Biochemist: The target is a phosphocarrier protein from an unclassified Halanaerobium, possibly one domain of a longer chain, and the binder is a nanobody. Both are numbered sequentially along the chains shown.
Target sequence: MIEKKIKIKNNNFLRAHYVAEFVNKSISYKSNITIAFDKKEVNAKNIIEVMNLRLDIDNKIEIKASGEDEKTAVIELKAFVNDETKTTNN
Starting binder, the first parent sequence: QVQLVESGGGLVQAGGSLRLSCAASGRISDYEIFGWFRQAPGKEREIVGAIFWFIGLPYYADSVRGRVTISRDYAQNTVYLQMNSLKPEDTAVYYCAALDLRNFFNLLRPEAYKYWGQGTQVTVSS

Predicted starting complex, target first:
Amino acid sequence: MIEKKIKIKNNNFLRAHYVAEFVNKSISYKSNITIAFDKKEVNAKNIIEVMNLRLDIDNKIEIKASGEDEKTAVIELKAFVNDETKTTNN
Amino acid sequence: QVQLVESGGGLVQAGGSLRLSCAASGRISDYEIFGWFRQAPGKEREIVGAIFWFIGLPYYADSVRGRVTISRDYAQNTVYLQMNSLKPEDTAVYYCAALDLRNFFNLLRPEAYKYWGQGTQVTVSS
């Protein structure tokens, strides 16, 4: 199991396109992937669970991955969340 | 403005499979989510699953998880519902519906969907 801590820098997780892209990317990995936030742990591959977190600026989360591609999954998902240049339509 | 037409319904024996199609016409944008709903006699309309048009990401209700697949053909403006291992309990009228992506928090609520097809009957015999 590998985990990374992230501080949310923008409001992208309130945007439906962004949440859907994040979840779709999470699904592409073989590992089990969870997001820990505010004493909750949700499946990063479940659009309903992720969108209901309502993640926003300054929220601190942990992305956890367990499986054969766990290292790649955490690195790439952290990069996805940290990509400040990414532009999406809502 | 989206117009939806379902097809592929019919009579099938328990354990069988059926593929429903939802042909969408009019202006389809990347802001659309397409939902599949069903309504059995005497019951309320319930979600079966949904798909985000722009990326092809599906969602499945727990009652059908593992037995259905939702996909879309971006070029043909069509959404599919593949149903396997059908049970008599799956007998219902199946509807295709469209939701504006900006209302995605209401994904599970039939009343949030603006455009609806006329429905196609699926009957599963024992």
Everything we discuss is computed, not measured: the structures are models, and each mutation's effect on binding is judged in silico from the modelled interface. The first step puts L108N in CDR3. How do you rate it as a modification to the binder's binding?

Structural biologist: Harmful, most likely. In the parent sequence, the binder's L108 only grazes the target's I48, a helix residue. With N108 the model no longer places the side chain reliably. A plausible reason is polarity: asparagine offers little to an apolar isoleucine. The parent sequence stays as it was.

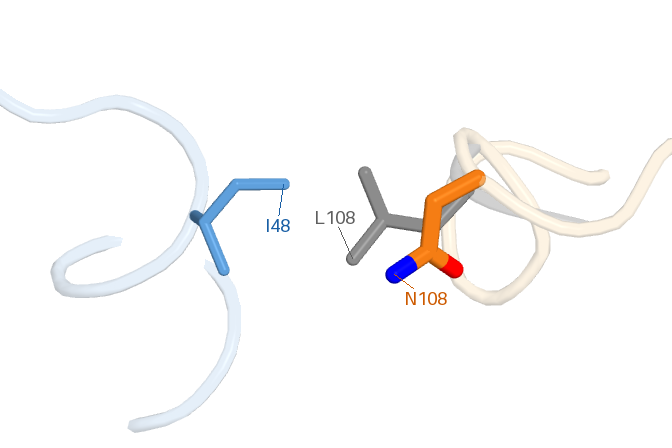
Close-up of L108N laid onto the parent pose, with the old side chain in gray, the new one in orange and the target's I48 in blue. Dashes in these pictures mark polar contacts in a single prediction; the discussion ignores those that don't recur across predictions.

Biochemist: The next step pairs Y31W in CDR1 with Y59K in CDR2. I was wondering whether you might tell me if the double change makes this a weaker binder of the target.

Structural biologist: Yes, a weaker binder, by prediction. Before the change, the binder's Y31 rests against the target's H17, and its Y59 lies on I47 and I48. Neither W31 nor K59 is placed with confidence. Lysine swaps an aromatic ring for a charge beside two apolar residues, which may hurt, but the two mutations were made together and the blame can't be divided. The parent sequence is unchanged.

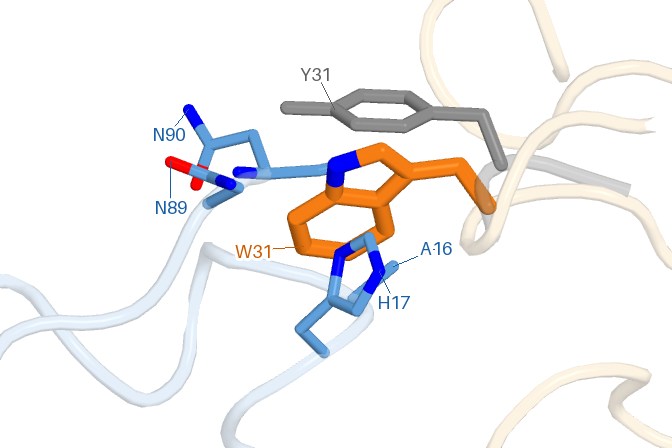
Close-up of Y31W laid onto the parent pose, with the target's A16, H17, N89 and N90.

Biochemist: Now L107R, in CDR3. Gain, loss or no change?

Structural biologist: Loss, according to the model. The parent's L107 sits against the target's I48, apolar on apolar. R107 finds no dependable position there. The likely reason is that a charged side chain is a poor replacement for leucine beside isoleucine. We keep the same parent sequence.

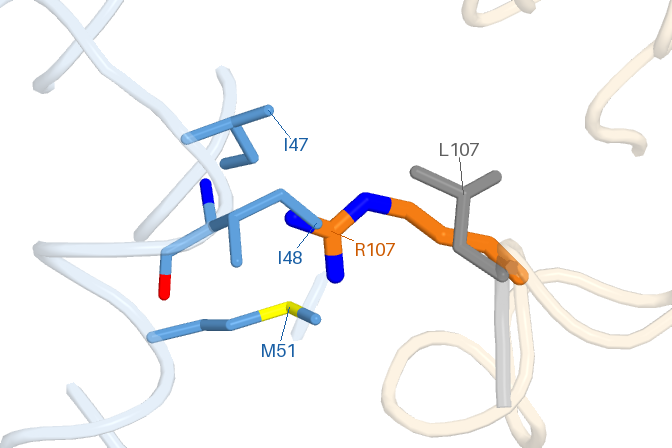
Close-up of L107R laid onto the parent pose, with the target's I47, I48 and M51.

Biochemist: I need a binder at least as good as the parent sequence. Does the L101E variant, also in CDR3, clear that bar?

Structural biologist: Yes, and it is predicted to surpass it by a wide margin. L101 packs against the target's A16, while E101 makes only light contact with A16 and its neighbor R15. Elsewhere, the binder's E32 and I55 now reach H17 and F104 reaches V19, though F54 lets go of H17. One inference is that a negative charge suits the surroundings of the positively charged R15. L101E is carried forward.

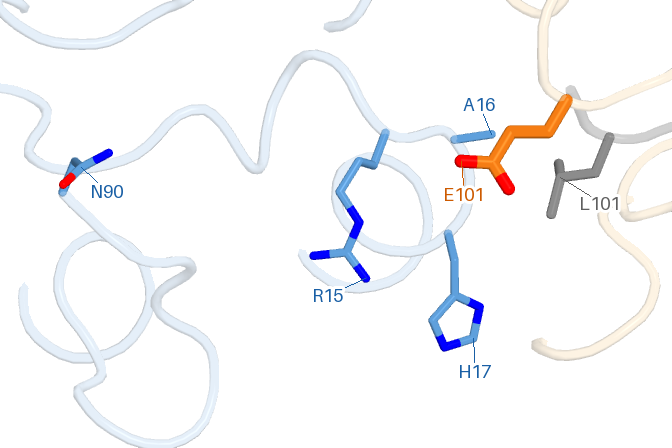
Close-up of L101E, with the target's R15, A16, H17 and N90.

Biochemist: With E101 in the parent sequence, the next step is F104I, in CDR3. How does it rate?

Structural biologist: Harmful, most likely, and severely so. The parent's F104 touches the target's R15, A16, V19 and M51. I104 keeps A16 and M51 but loses R15 and V19. Isoleucine is smaller and has no aromatic ring, so it probably can't cover the same area. F104 stays.

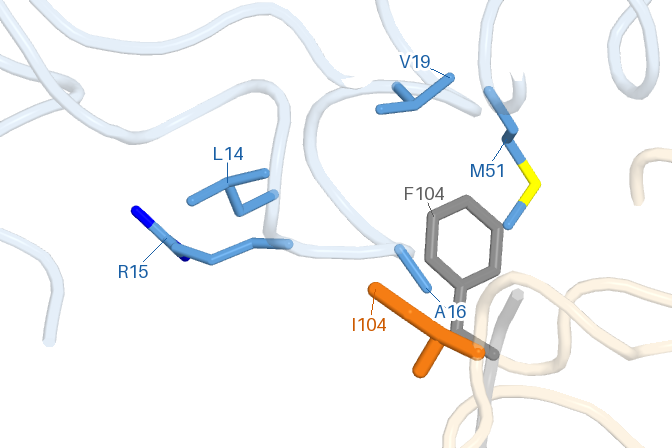
Close-up of F104I, with the target's L14, R15, A16, V19 and M51.

Biochemist: In CDR2, I55D comes next. I was wondering whether it makes this binder a weaker one.

Structural biologist: Yes, and much weaker, the predictions say. I55 lies among the target's H17, A20, E21 and N24, along one helix. D55 has no trustworthy placement. Aspartate gives up the apolar contact with A20 and brings a negative charge towards E21, which is negative too, so repulsion may contribute. The parent sequence keeps I55.

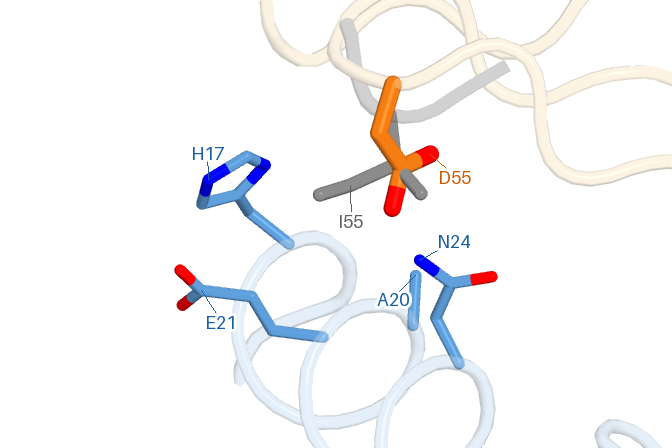
Close-up of I55D laid onto the parent pose, with the target's H17, A20, E21 and N24.

Biochemist: The following step joins I33V in CDR1 to L107A in CDR3. Gain, loss or no change?

Structural biologist: A large loss, as modelled. I33 has only a marginal contact with the target's A16, whereas L107 packs on I48 and M51. Neither V33 nor A107 is placed confidently. Alanine is much smaller than leucine and may leave I48 and M51 poorly covered, but the pair doesn't show how much each mutation costs. Neither is kept.

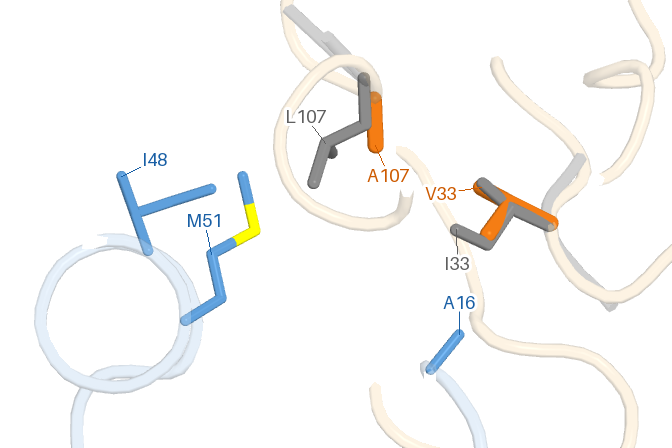
Close-up of L107A and I33V laid onto the parent pose, with the target's A16, I48 and M51.

Biochemist: Next is F105R, in CDR3. Does that variant at least match the parent sequence?

Structural biologist: Yes, and it is expected to do better. F105 packs on the target's L14, M51 and R54. R105 keeps M51 and R54, and its side chain hydrogen-bonds to the backbone of F13 and M51. It also sits near R54, a like charge that should count against it, and I55 loses its contact with H17. The new hydrogen bonds probably outweigh those costs. F105R joins the parent sequence.

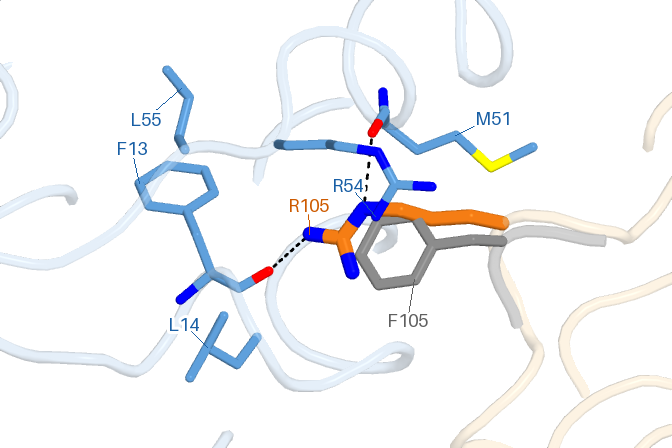
Close-up of F105R, with the target's F13, L14, M51, R54 and L55.

Biochemist: On that parent, with E101 and R105, a step brings in L57P in CDR2 and F104P in CDR3. Your rating?

Structural biologist: Harmful, most likely, and by a large margin. L57 packs on the target's A20, V23, N24 and I47, and F104 covers L14, R15, A16, V19 and M51. Neither proline is placed reliably. Proline is smaller than either residue and also restricts the backbone, so both sites could suffer. The two losses can't be separated. The parent sequence stands.

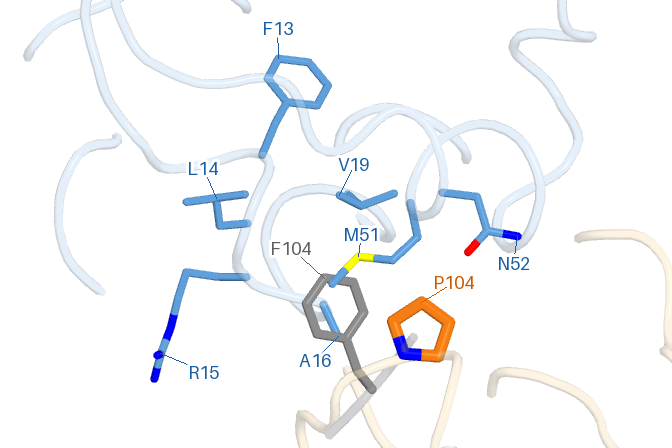
Close-up of F104P, with the target's F13, L14, R15, A16, V19, M51 and N52.

Biochemist: W53V, in CDR2, is next. Would it make the binder weaker?

Structural biologist: Not weaker, just about equivalent, by prediction. W53 has no steady contact with the target, and V53 has none either. Losing a large aromatic side chain probably matters little where it isn't touching anything on the target. With no improvement, W53 remains.

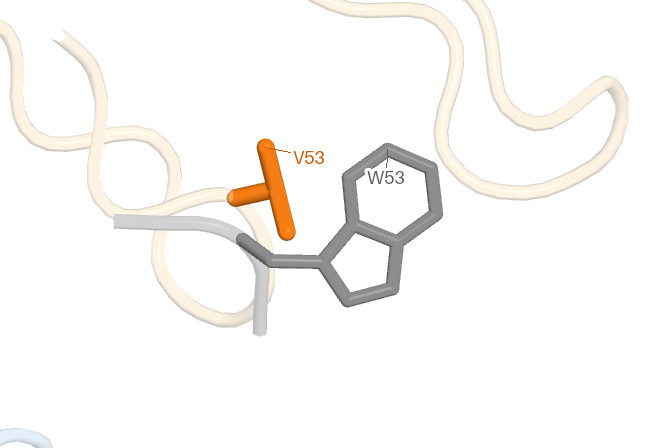
Close-up of W53V, with no target residue near enough to be drawn.

Biochemist: Then E32N in CDR1 together with L108Y in CDR3. Gain, loss or no change?

Structural biologist: Loss, and a large one in the predictions. The parent's E32 rests on the target's A16 and H17, and L108 on I48. Confidence in both contacts disappears with N32 and Y108. Tyrosine is bulkier than leucine and may not fit beside I48, but this double change can't say which mutation does the damage. The parent sequence is kept.

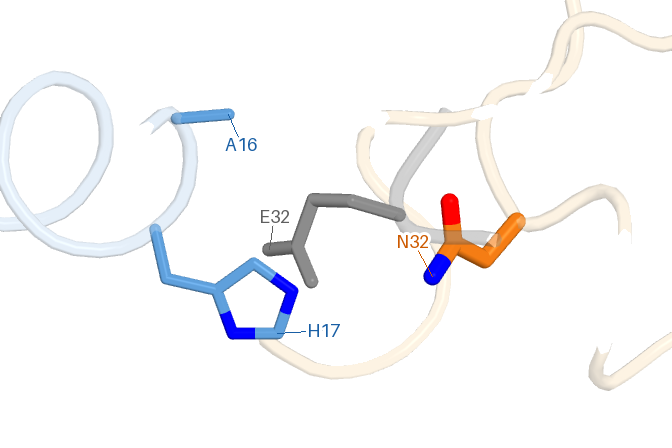
Close-up of E32N, with the target's A16 and H17.

Biochemist: Back to position 101 in CDR3, with E101D. Does it clear the bar set by the parent sequence?

Structural biologist: It about matches it, the model suggests. E101's side chain hydrogen-bonds to the backbone of the target's A16. D101 is shorter and has no steady contact, though L107 gains one with I48. Since aspartate keeps the negative charge, the charge may matter more here than that one hydrogen bond. E101 stays in place.

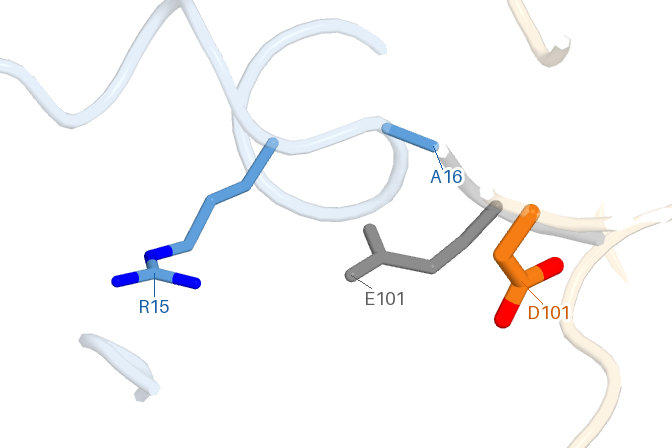
Close-up of E101D, with the target's R15 and A16.

Biochemist: The next step combines E32P in CDR1 with F54A in CDR2. How do you rate the pair?

Structural biologist: Beneficial, most likely. E32 touches the target's A16 and H17, and P32 keeps only A16. F54 has no steady contact, while A54 just reaches H17. Elsewhere, I55 now packs on A20 and L107 on I48. Those apolar contacts may account for the gain, but nothing shows which mutation brings it. Both are carried forward.

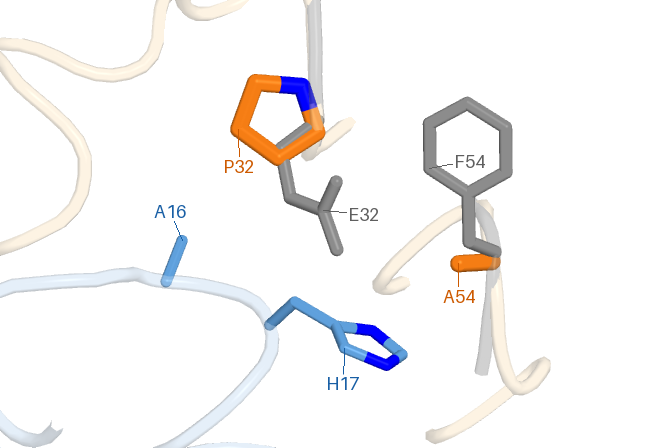
Close-up of E32P and F54A, with the target's A16 and H17.

Biochemist: The parent sequence now has P32, A54, E101 and R105. I was wondering whether D30G, in CDR1, weakens it.

Structural biologist: Not weaker, roughly equivalent, as computed. Neither D30 nor G30 has a steady contact with the target. The charge at this position is probably too far from the target to matter much. D30 is retained.

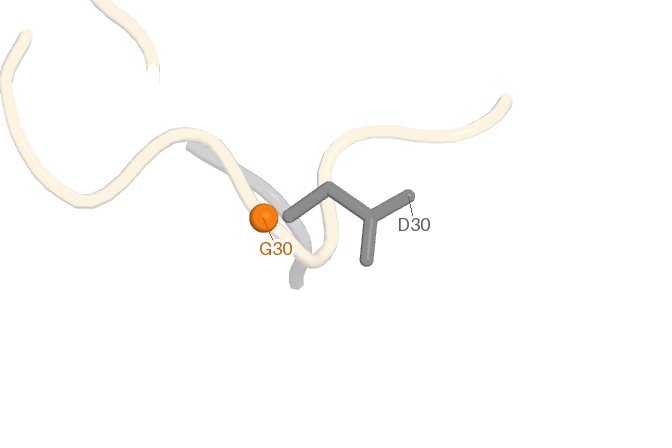
Close-up of D30G, with no target residue near enough to be drawn.

Biochemist: I55V, in CDR2: gain, loss or no change?

Structural biologist: No real change is predicted. I55 packs on the target's A20, E21 and N24, and V55 touches the same three. Valine is slightly smaller but equally apolar, which is probably enough here. The parent sequence keeps isoleucine.

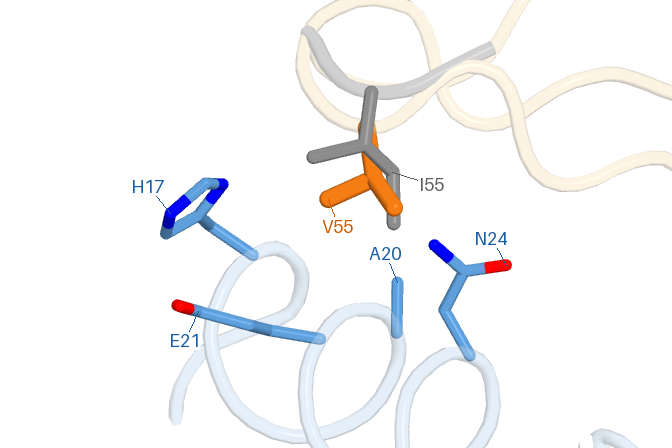
Close-up of I55V, with the target's H17, A20, E21 and N24.

Biochemist: E101L would restore the starting residue in CDR3. Does it hold up against the parent sequence?

Structural biologist: No, it is predicted to fall far short. E101's hydrogen bond to the backbone of A16 goes, and L101 packs on the target's N90 instead. P32 also loses A16, and F104 loses V19. Leucine has no negative charge to offer near R15, a reading that also fits the earlier results at this position. E101 stays.

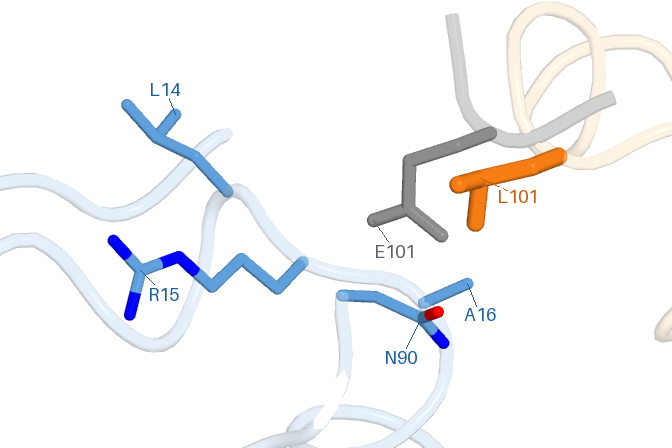
Close-up of E101L, with the target's L14, R15, A16 and N90.

Biochemist: And R109N, in CDR3? Your rating?

Structural biologist: Neutral, most likely. R109 has no steady contact with the target, and neither does N109. Removing a charge that isn't engaged probably costs little. R109 remains.

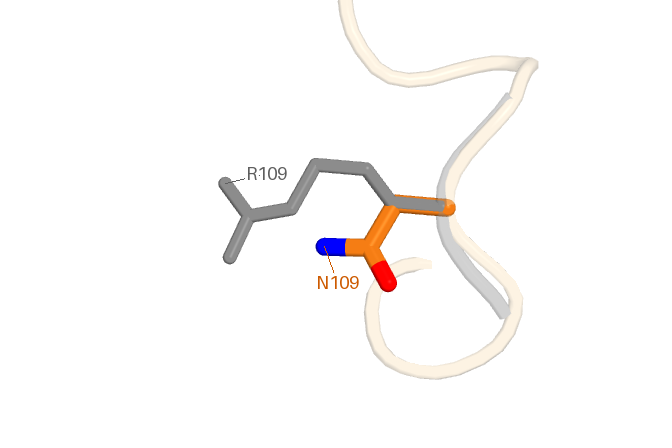
Close-up of R109N, with no target residue near enough to be drawn.

Biochemist: Which design is best overall?

Structural biologist: The parent sequence as it now stands, which is the start plus E32P + F54A + L101E + F105R. It is predicted to bind far better than the start, with a confidently modelled interface.
Best design: QVQLVESGGGLVQAGGSLRLSCAASGRISDYPIFGWFRQAPGKEREIVGAIFWAIGLPYYADSVRGRVTISRDYAQNTVYLQMNSLKPEDTAVYYCAALDERNFRNLLRPEAYKYWGQGTQVTVSS

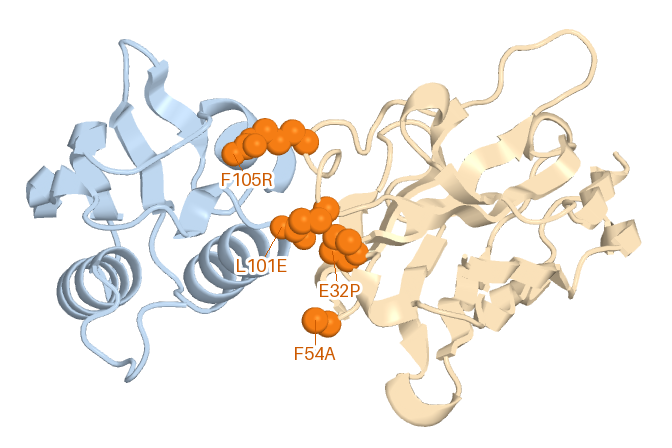
The whole final complex, target in pale blue and binder in pale orange, with the side chains that differ from the start as orange spheres.

Biochemist: So what does this target want from a binder?

Structural biologist: The predictions favor an apolar surface with a few well-placed polar groups. In CDR2, F52, I55, L57 and Y59 cover A20, V23 and I47 with their neighbors. Position 55 needs an aliphatic side chain: valine serves about as well as isoleucine, and aspartate fails badly. L57 and Y59 were changed only in pairs, so their own importance is likely but unproven.

In CDR3, F104 should stay large and aromatic over A16, V19 and M51, since even isoleucine costs a lot. L107 and L108 suit I48 as leucines. Arginine at 107 and asparagine at 108 each hurt alone, while alanine at 107 and tyrosine at 108 were tested only alongside other mutations. Position 101 favors a negative charge near R15, glutamate or aspartate, and leucine is to be avoided. Position 105 favors arginine over phenylalanine, apparently for its hydrogen bonds to the backbone of F13 and M51, despite the nearby R54.

P32 and A54 help as a pair, with the credit unresolved. Positions 30, 53 and 109 don't touch the target, and the single swaps tried there change little, so effort is better spent elsewhere.